Engineer: The target is a bacterial HIT family protein: MNDCIFCRIASGSVDPDLTVYEDAHVFIQISLHQKTGNRGHLLVIPKQHVANLFESPDELDAPLFSAIRRASTAVKKAFAADGIQIRQNNEAAAGQDVFHLHFHVIPRYHEDAFDRSHYELVPEEDRRNLADRINGHIH

The starting design is a 66-residue minibinder: MTEEELIQLAVDAYERMFIKEPGEKYNAKNARSTLGYYFGPFNVSEEVVEEAEERIKRVVEELKRQ

Predicted complex (target, then binder):
């Protein structure tokens, strides 16, 4: 029942190079899709399979918030971001595309083109380079 | 990246992540989560999603014959 792509990533089966932080409750991963002017986009994901915010048990509140802060701090430093945007979607109407709770952590810059630019699938070697930069700031 | 390349990338990822042994059965929830992850913000049509699902089913079926 509770088997999805994020669950498989959480179990260590695939993509260990993209995971930049992990503890007992959460892992933080480089996003596959990023905007060119806003590289360093992370996902903060609980290891436990919960579909959305409404299904999240209270026990995840502190670990998730702490991980979001850690990710935000690391990205801000690693990419000299002027600000950090956090986005979380619940259900298809709000744009949720993987039904396992996850938070987007996105570096932003004054007058950036974020709202008018498009997402791209980031090449594997570029994702590895981004992970290396973040690893220097997230531990 | 073309639609065909994106579909193939997602199909390959499903095989890598969820087909651990010959005879593993198709799982629609796993397929949908994989497609959501790879198709993400690209707003692909339902027809593309259905095509990708059918390819995953064919991969699962062909692996059973091995």

How does it sit?

Analyst: All structures and binding effects here are computed, not measured. The binder's first two helices gather M17, F18, S33, T34, Y37 and Y38 around target I5, with Y37 also reaching target F6, I9 and L32. In the following binder loop, P41 and F42 rest against target H33 and Y119, and F42 extends to target E120 and L121.

Engineer: Does mutating the binder from N to H at position 30 improve affinity?

Analyst: Yes, predicted affinity improves, and this becomes the incumbent. Both side chains lie against target D3 from helix 2, while binder Y38 loses contact with target I5. The ring may fit this spot better, though the contacts don't establish why.

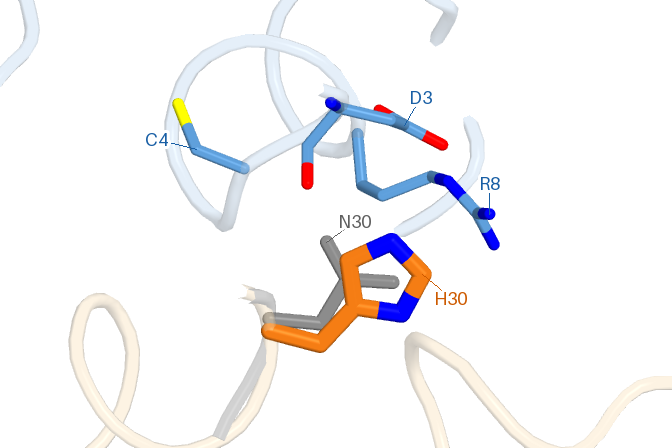
N to H at position 30, with the old side chain gray, the new one orange, and target D3, C4 and R8 blue. Throughout, dashed lines are the polar contacts of just the one model drawn; a bond that most other predictions lack is treated as absent in the text.

Engineer: I only have budget for improvements. Does E to Q at position 21 qualify?

Analyst: It doesn't; predicted binding is flat, so the incumbent stays. This loop residue goes from no stable contact to merely grazing target S13.

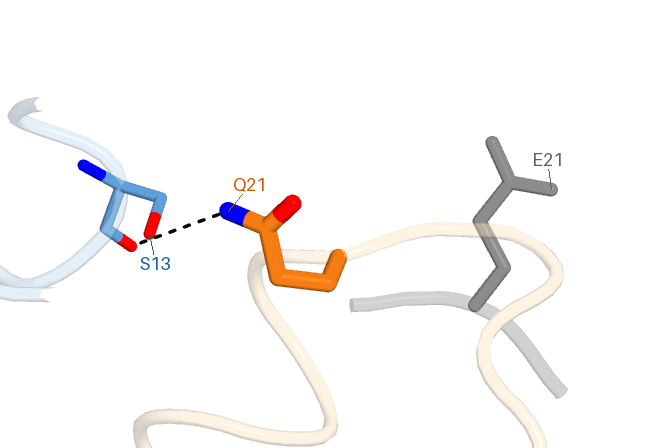
E to Q at position 21 near target S13, with the old binder laid onto the new pose.

Engineer: With I to K at position 19 and E to M at position 53, is binding tighter or looser than the incumbent's?

Analyst: Tighter, as modelled, and both mutations carry forward. Neither position, in helices 1 and 3 respectively, engages the target before or after. Binder L9 now meets target L121, so the effect may be indirect, and neither mutation can take sole credit.

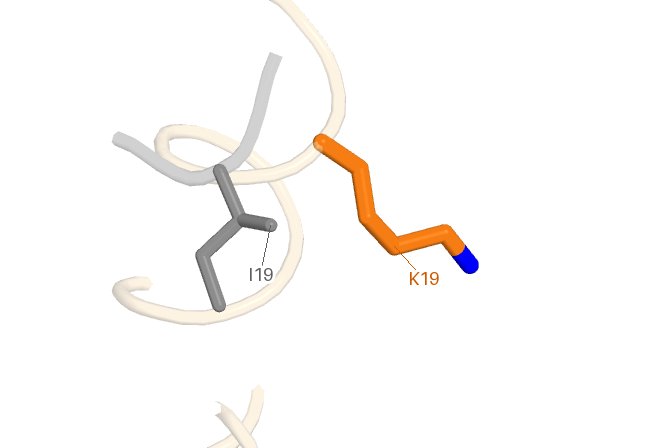
I to K at position 19, with the old binder laid onto the new pose and no target residue close enough to draw.

Engineer: Is F to M at position 18 worth synthesizing for tighter binding?

Analyst: Probably not; predicted binding looks unchanged, and it isn't kept. In the incumbent, this helix 1 phenylalanine no longer has its starting contacts, and methionine establishes none.

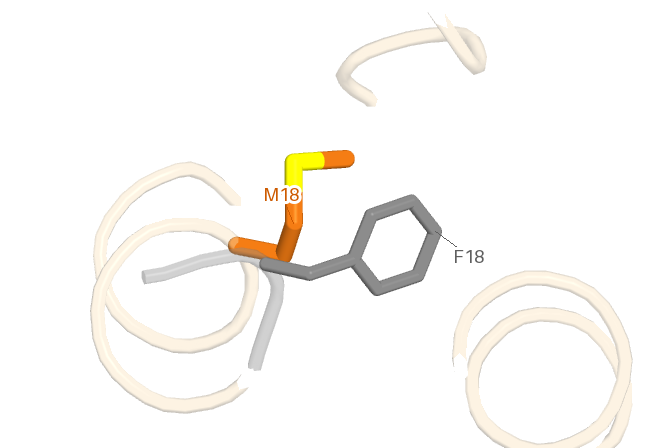
F to M at position 18, with no target residue close enough to draw.

Engineer: Would one anticipate weaker binding from E to L at position 24, H to R at position 30 and K to R at position 57?

Analyst: Yes, far weaker binding is expected. Leucine removes the binder loop's salt bridge to target R8. Binder H30, by now hydrogen bonded to target R8 and the backbone of target D3, gives way to an arginine that touches target N2 and forms a salt bridge with D3. Binder S33 loses packing on target C4 and I5, while position 57 stays off the interface. Losing those bonds to R8 may matter, even though binder E21 now pairs with it.

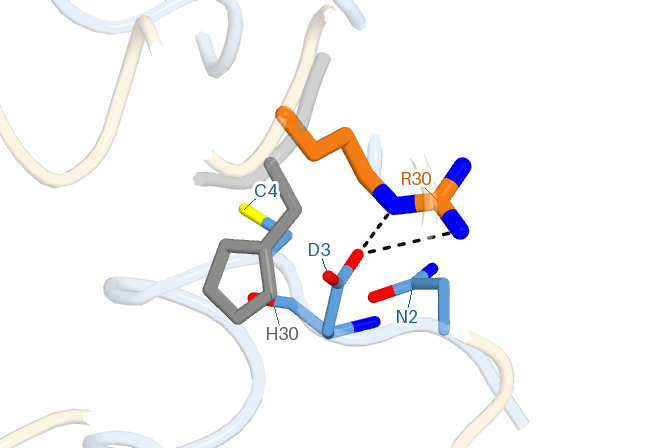
H to R at position 30 near target N2, D3 and C4, with the old binder laid onto the new pose.

Engineer: Rank E to I at position 24, Y to F at position 37 and G to S at position 40 against the incumbent.

Analyst: The incumbent is predicted to bind far more strongly. The variant sits differently, without the salt bridge to target R8. Phenylalanine lacks the hydroxyl for tyrosine's hydrogen bond to target Q29; it keeps target F6 but trades I5, I9 and L32 for D97 and V98. Serine meets target L32 and bonds to H33. The blame can't be divided.

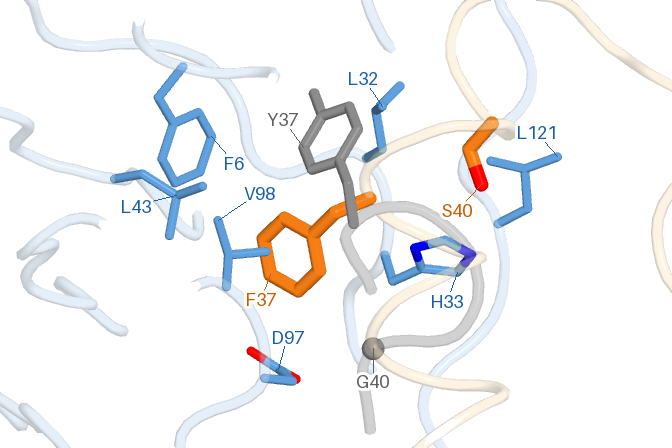
Y to F at position 37 and G to S at position 40, with target F6, L32, H33, L43, D97, V98 and L121.

Engineer: Does combining F to M at position 18, E to Q at position 21 and K to R at position 64 improve affinity?

Analyst: Yes, computed affinity improves, and all three join the incumbent. Position 21 still grazes target S13, and the others make no lasting contact, so the interface doesn't explain it. The first two looked neutral separately, but the helix 3 arginine is untested alone.

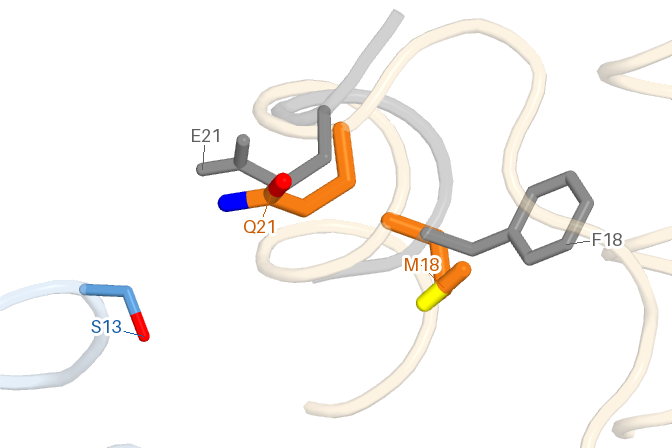
E to Q at position 21 and F to M at position 18, with target S13.

Engineer: Does N to H at position 27 earn a place in my budget?

Analyst: It doesn't; predicted binding falls sharply. The loop asparagine hydrogen bonds to target D3, whereas histidine only brushes target D3 and R8. The bulkier ring probably can't reproduce that geometry, and a new bond from binder Q21 to target R8 doesn't compensate.

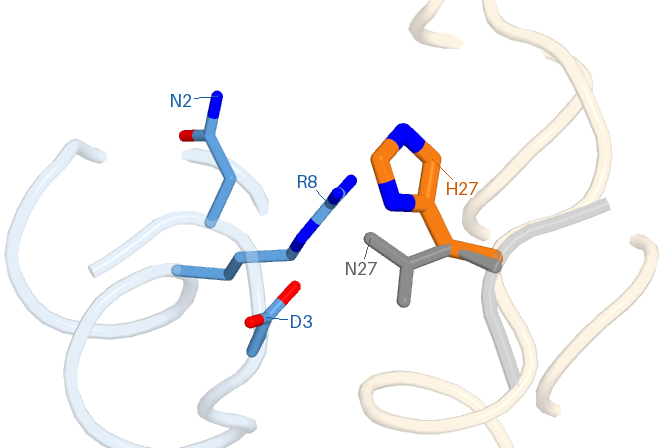
N to H at position 27, with target N2, D3 and R8.

Engineer: Tighter or looser with E to D at position 24 and G to F at position 40?

Analyst: Far looser by prediction, with no reliable placement of the binder. Aspartate may be too short to bridge to target R8, and phenylalanine may crowd the spot where glycine skims target H33 and D97.

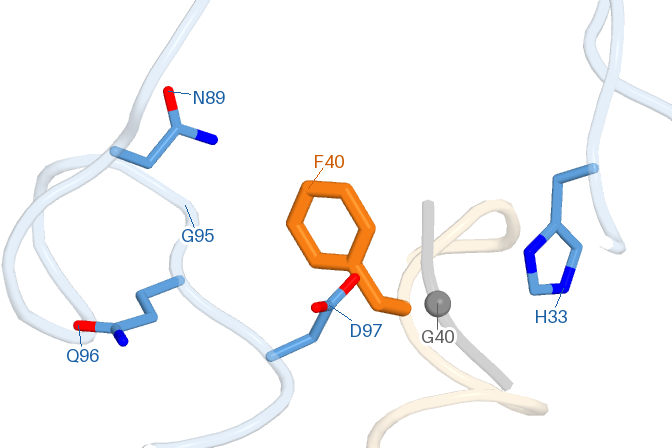
G to F at position 40, laid onto the earlier design's pose, with target H33, N89, G95, Q96 and D97.

Engineer: Is M to F at position 17, with P to S at position 41 and F to G at position 42, worth making?

Analyst: No, it is predicted to bind far worse. Position 17 keeps target V14 but exchanges I5 for R8 and S13, and binder H30 loses its bond to target R8. The loop gives up its packing on target H33 and Y119 through L121, gaining only a backbone hydrogen bond to target D97. Stripping that nonpolar cover plausibly contributes.

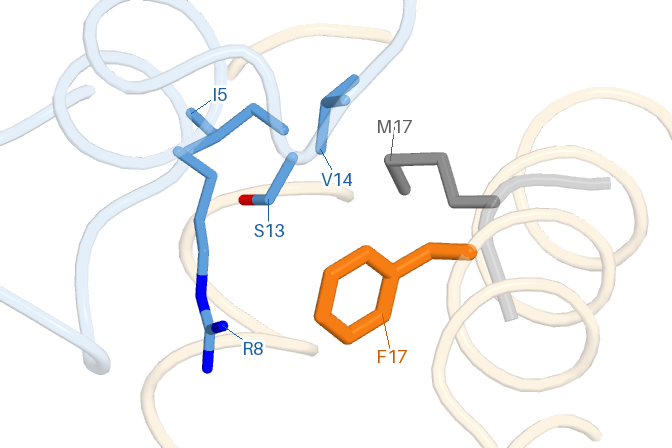
M to F at position 17, with target I5, R8, S13 and V14.

Engineer: Should I expect weaker binding from S to D at position 33 and Y to H at position 38?

Analyst: Yes, much weaker binding is expected, and no dependable pose emerges. In the incumbent, serine nestles against target C4 and bonds to the backbone of I5, while tyrosine covers target L32 and makes a backbone hydrogen bond with H33. Added charge in close quarters or a smaller, more polar ring could be responsible.

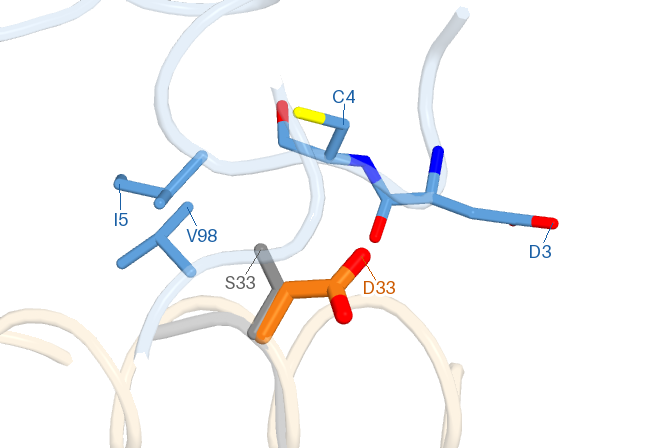
S to D at position 33, laid onto the earlier design's pose, with target D3, C4, I5 and V98.

Engineer: Which binds more strongly, G to S at position 40 alone or the incumbent?

Analyst: The incumbent, by a wide predicted margin. Serine gains packing and a hydrogen bond with target D97, but binder M1, Y37 and F42 lose target L121, I9 and E120, respectively. The loop may need glycine's small size or backbone freedom, consistent with the earlier trials here.

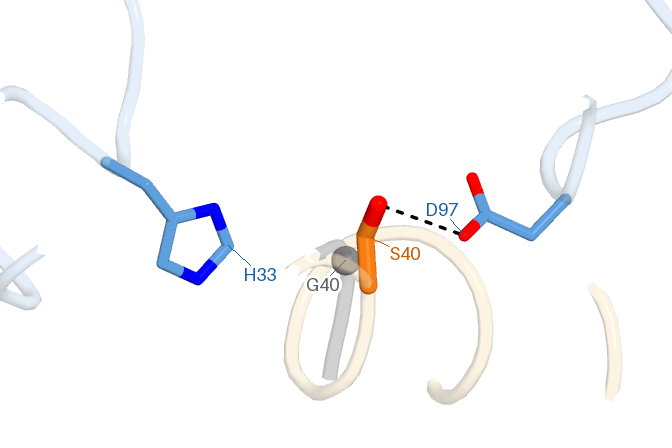
G to S at position 40, with target H33 and D97.

Engineer: Does affinity improve with H to E at position 30, F to Y at position 39 and G to F at position 40?

Analyst: No, predicted affinity drops steeply, and the binder's placement is uncertain. Glutamate could repel target D3, and position 40 again loses glycine. Binder F39 had only glancing contact with target H33, so its part is unclear.

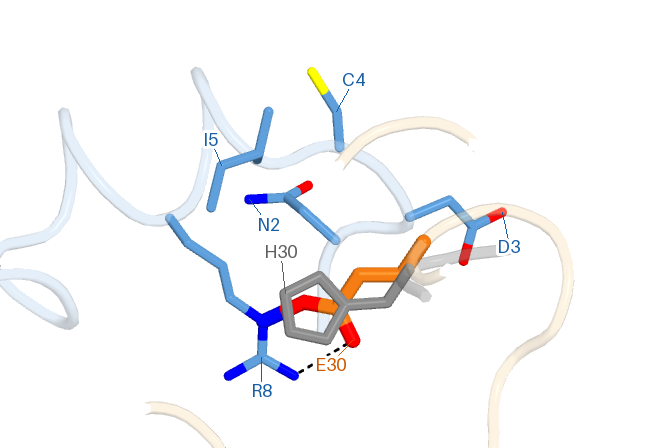
H to E at position 30, with target N2, D3, C4, I5 and R8.

Engineer: Does Q to H at position 21 qualify for the budget?

Analyst: It doesn't; modelled binding goes down. Histidine settles against target S13 and bonds to its backbone, where glutamine hardly reached. These added contacts don't explain the decline.

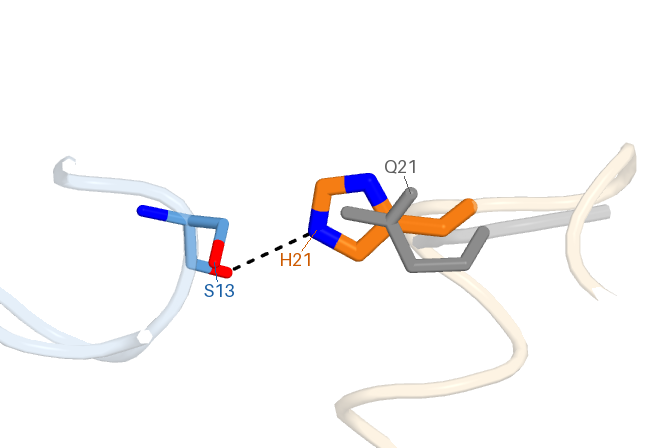
Q to H at position 21, with target S13.

Engineer: Is Y to R at position 38 with F to L at position 42 tighter or looser?

Analyst: Much looser, as predicted. Arginine keeps the backbone bond to target H33 but loses L32, and leucine keeps target H33, Y119 and E120 but misses L121. Binder M1 and L9 also leave target L121, and binder S33 leaves target C4. Aromatic bulk at either position may help seat the binder.

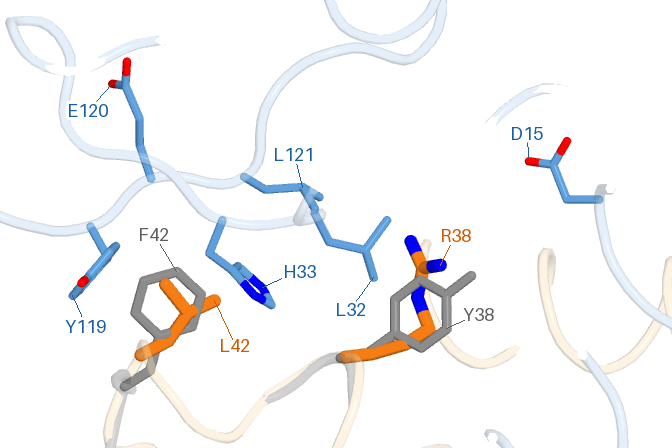
F to L at position 42 and Y to R at position 38, with target D15, L32, H33, Y119, E120 and L121.

Engineer: Is E to G at position 24 worth synthesizing?

Analyst: No, it is expected to bind worse. The salt bridge to target R8 disappears, though binder Q21 picks up a hydrogen bond there. This trial isolates position 24 and suggests the charge pair is useful.

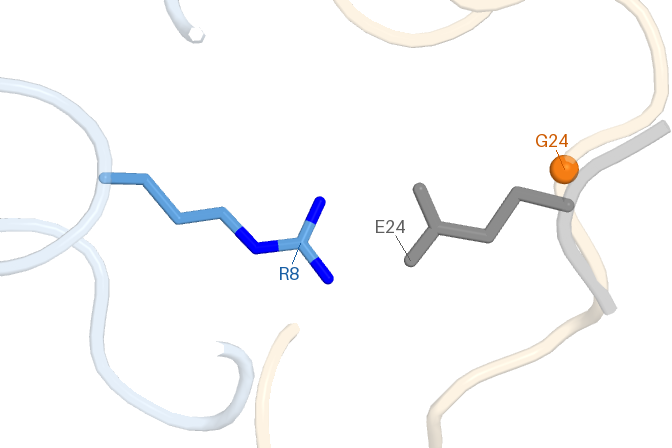
E to G at position 24, with target R8.

Engineer: Would one anticipate weaker binding from P to V at position 41?

Analyst: Yes, weaker binding is predicted. Both residues contact target H33 and Y119, so the difference may lie in how proline constrains the loop.

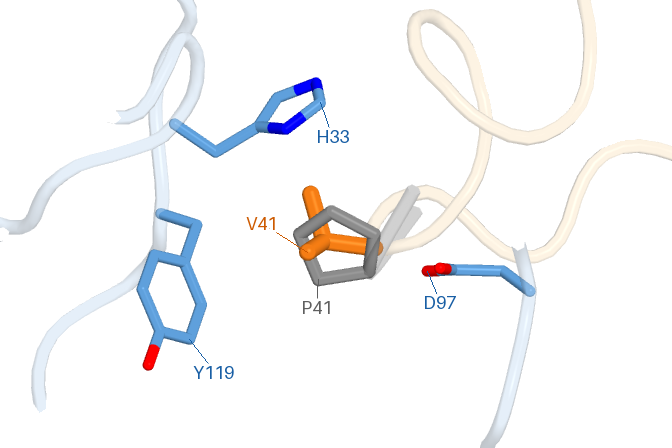
P to V at position 41, with target H33, D97 and Y119.

Engineer: Rank M to V at position 17 with F to R at position 42 against the incumbent.

Analyst: The incumbent is far stronger in the predictions. The shorter valine keeps target V14 but loses I5. Arginine holds none of phenylalanine's contacts, and binder M1 leaves target L121. Either loss of nonpolar packing could be costly.

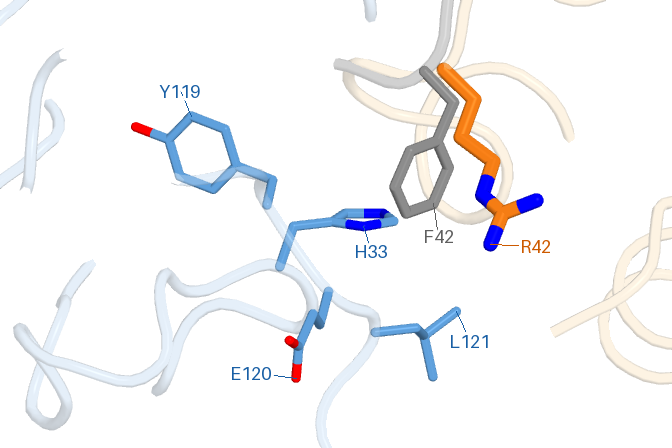
F to R at position 42, with target H33, Y119, E120 and L121.

Engineer: Which design is best overall?

Analyst: The incumbent carrying M18, K19, Q21, H30, M53 and R64, predicted to bind far better than the start, with a confidently modelled interface: MTEEELIQLAVDAYERMMKKQPGEKYNAKHARSTLGYYFGPFNVSEEVVEEAMERIKRVVEELRRQ

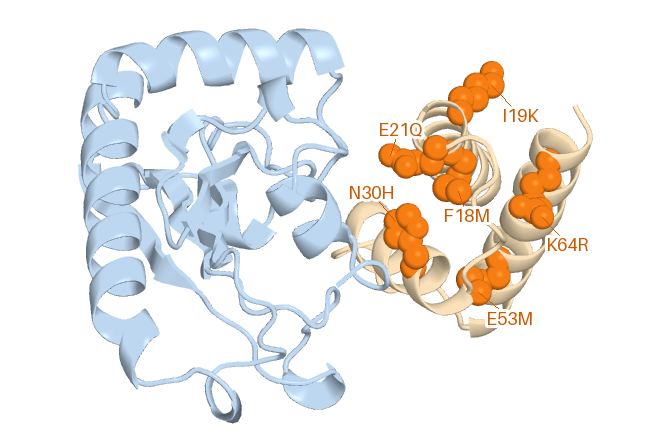
The final complex, with the target pale blue, the binder pale orange, and side chains that differ from the start as orange spheres.

Engineer: What does this target want from a binder?

Analyst: The predictions favor a long nonpolar side chain at binder position 17 against target I5 and V14, and tyrosines at 37 and 38 over the patch around target I5 and L32. They also favor a small serine at 33 by the target backbone, and phenylalanine at 42 spanning target H33 to L121. Those preferences rest on combined mutations.

Single mutations support binder H30 and N27 as polar partners for target D3, binder E24 opposite target R8, and glycine and proline at binder positions 40 and 41. The predictions argue against adding a side chain at 40 or replacing the interface aromatics with small or charged residues. A new hydrogen bond alone is no sign of better predicted binding.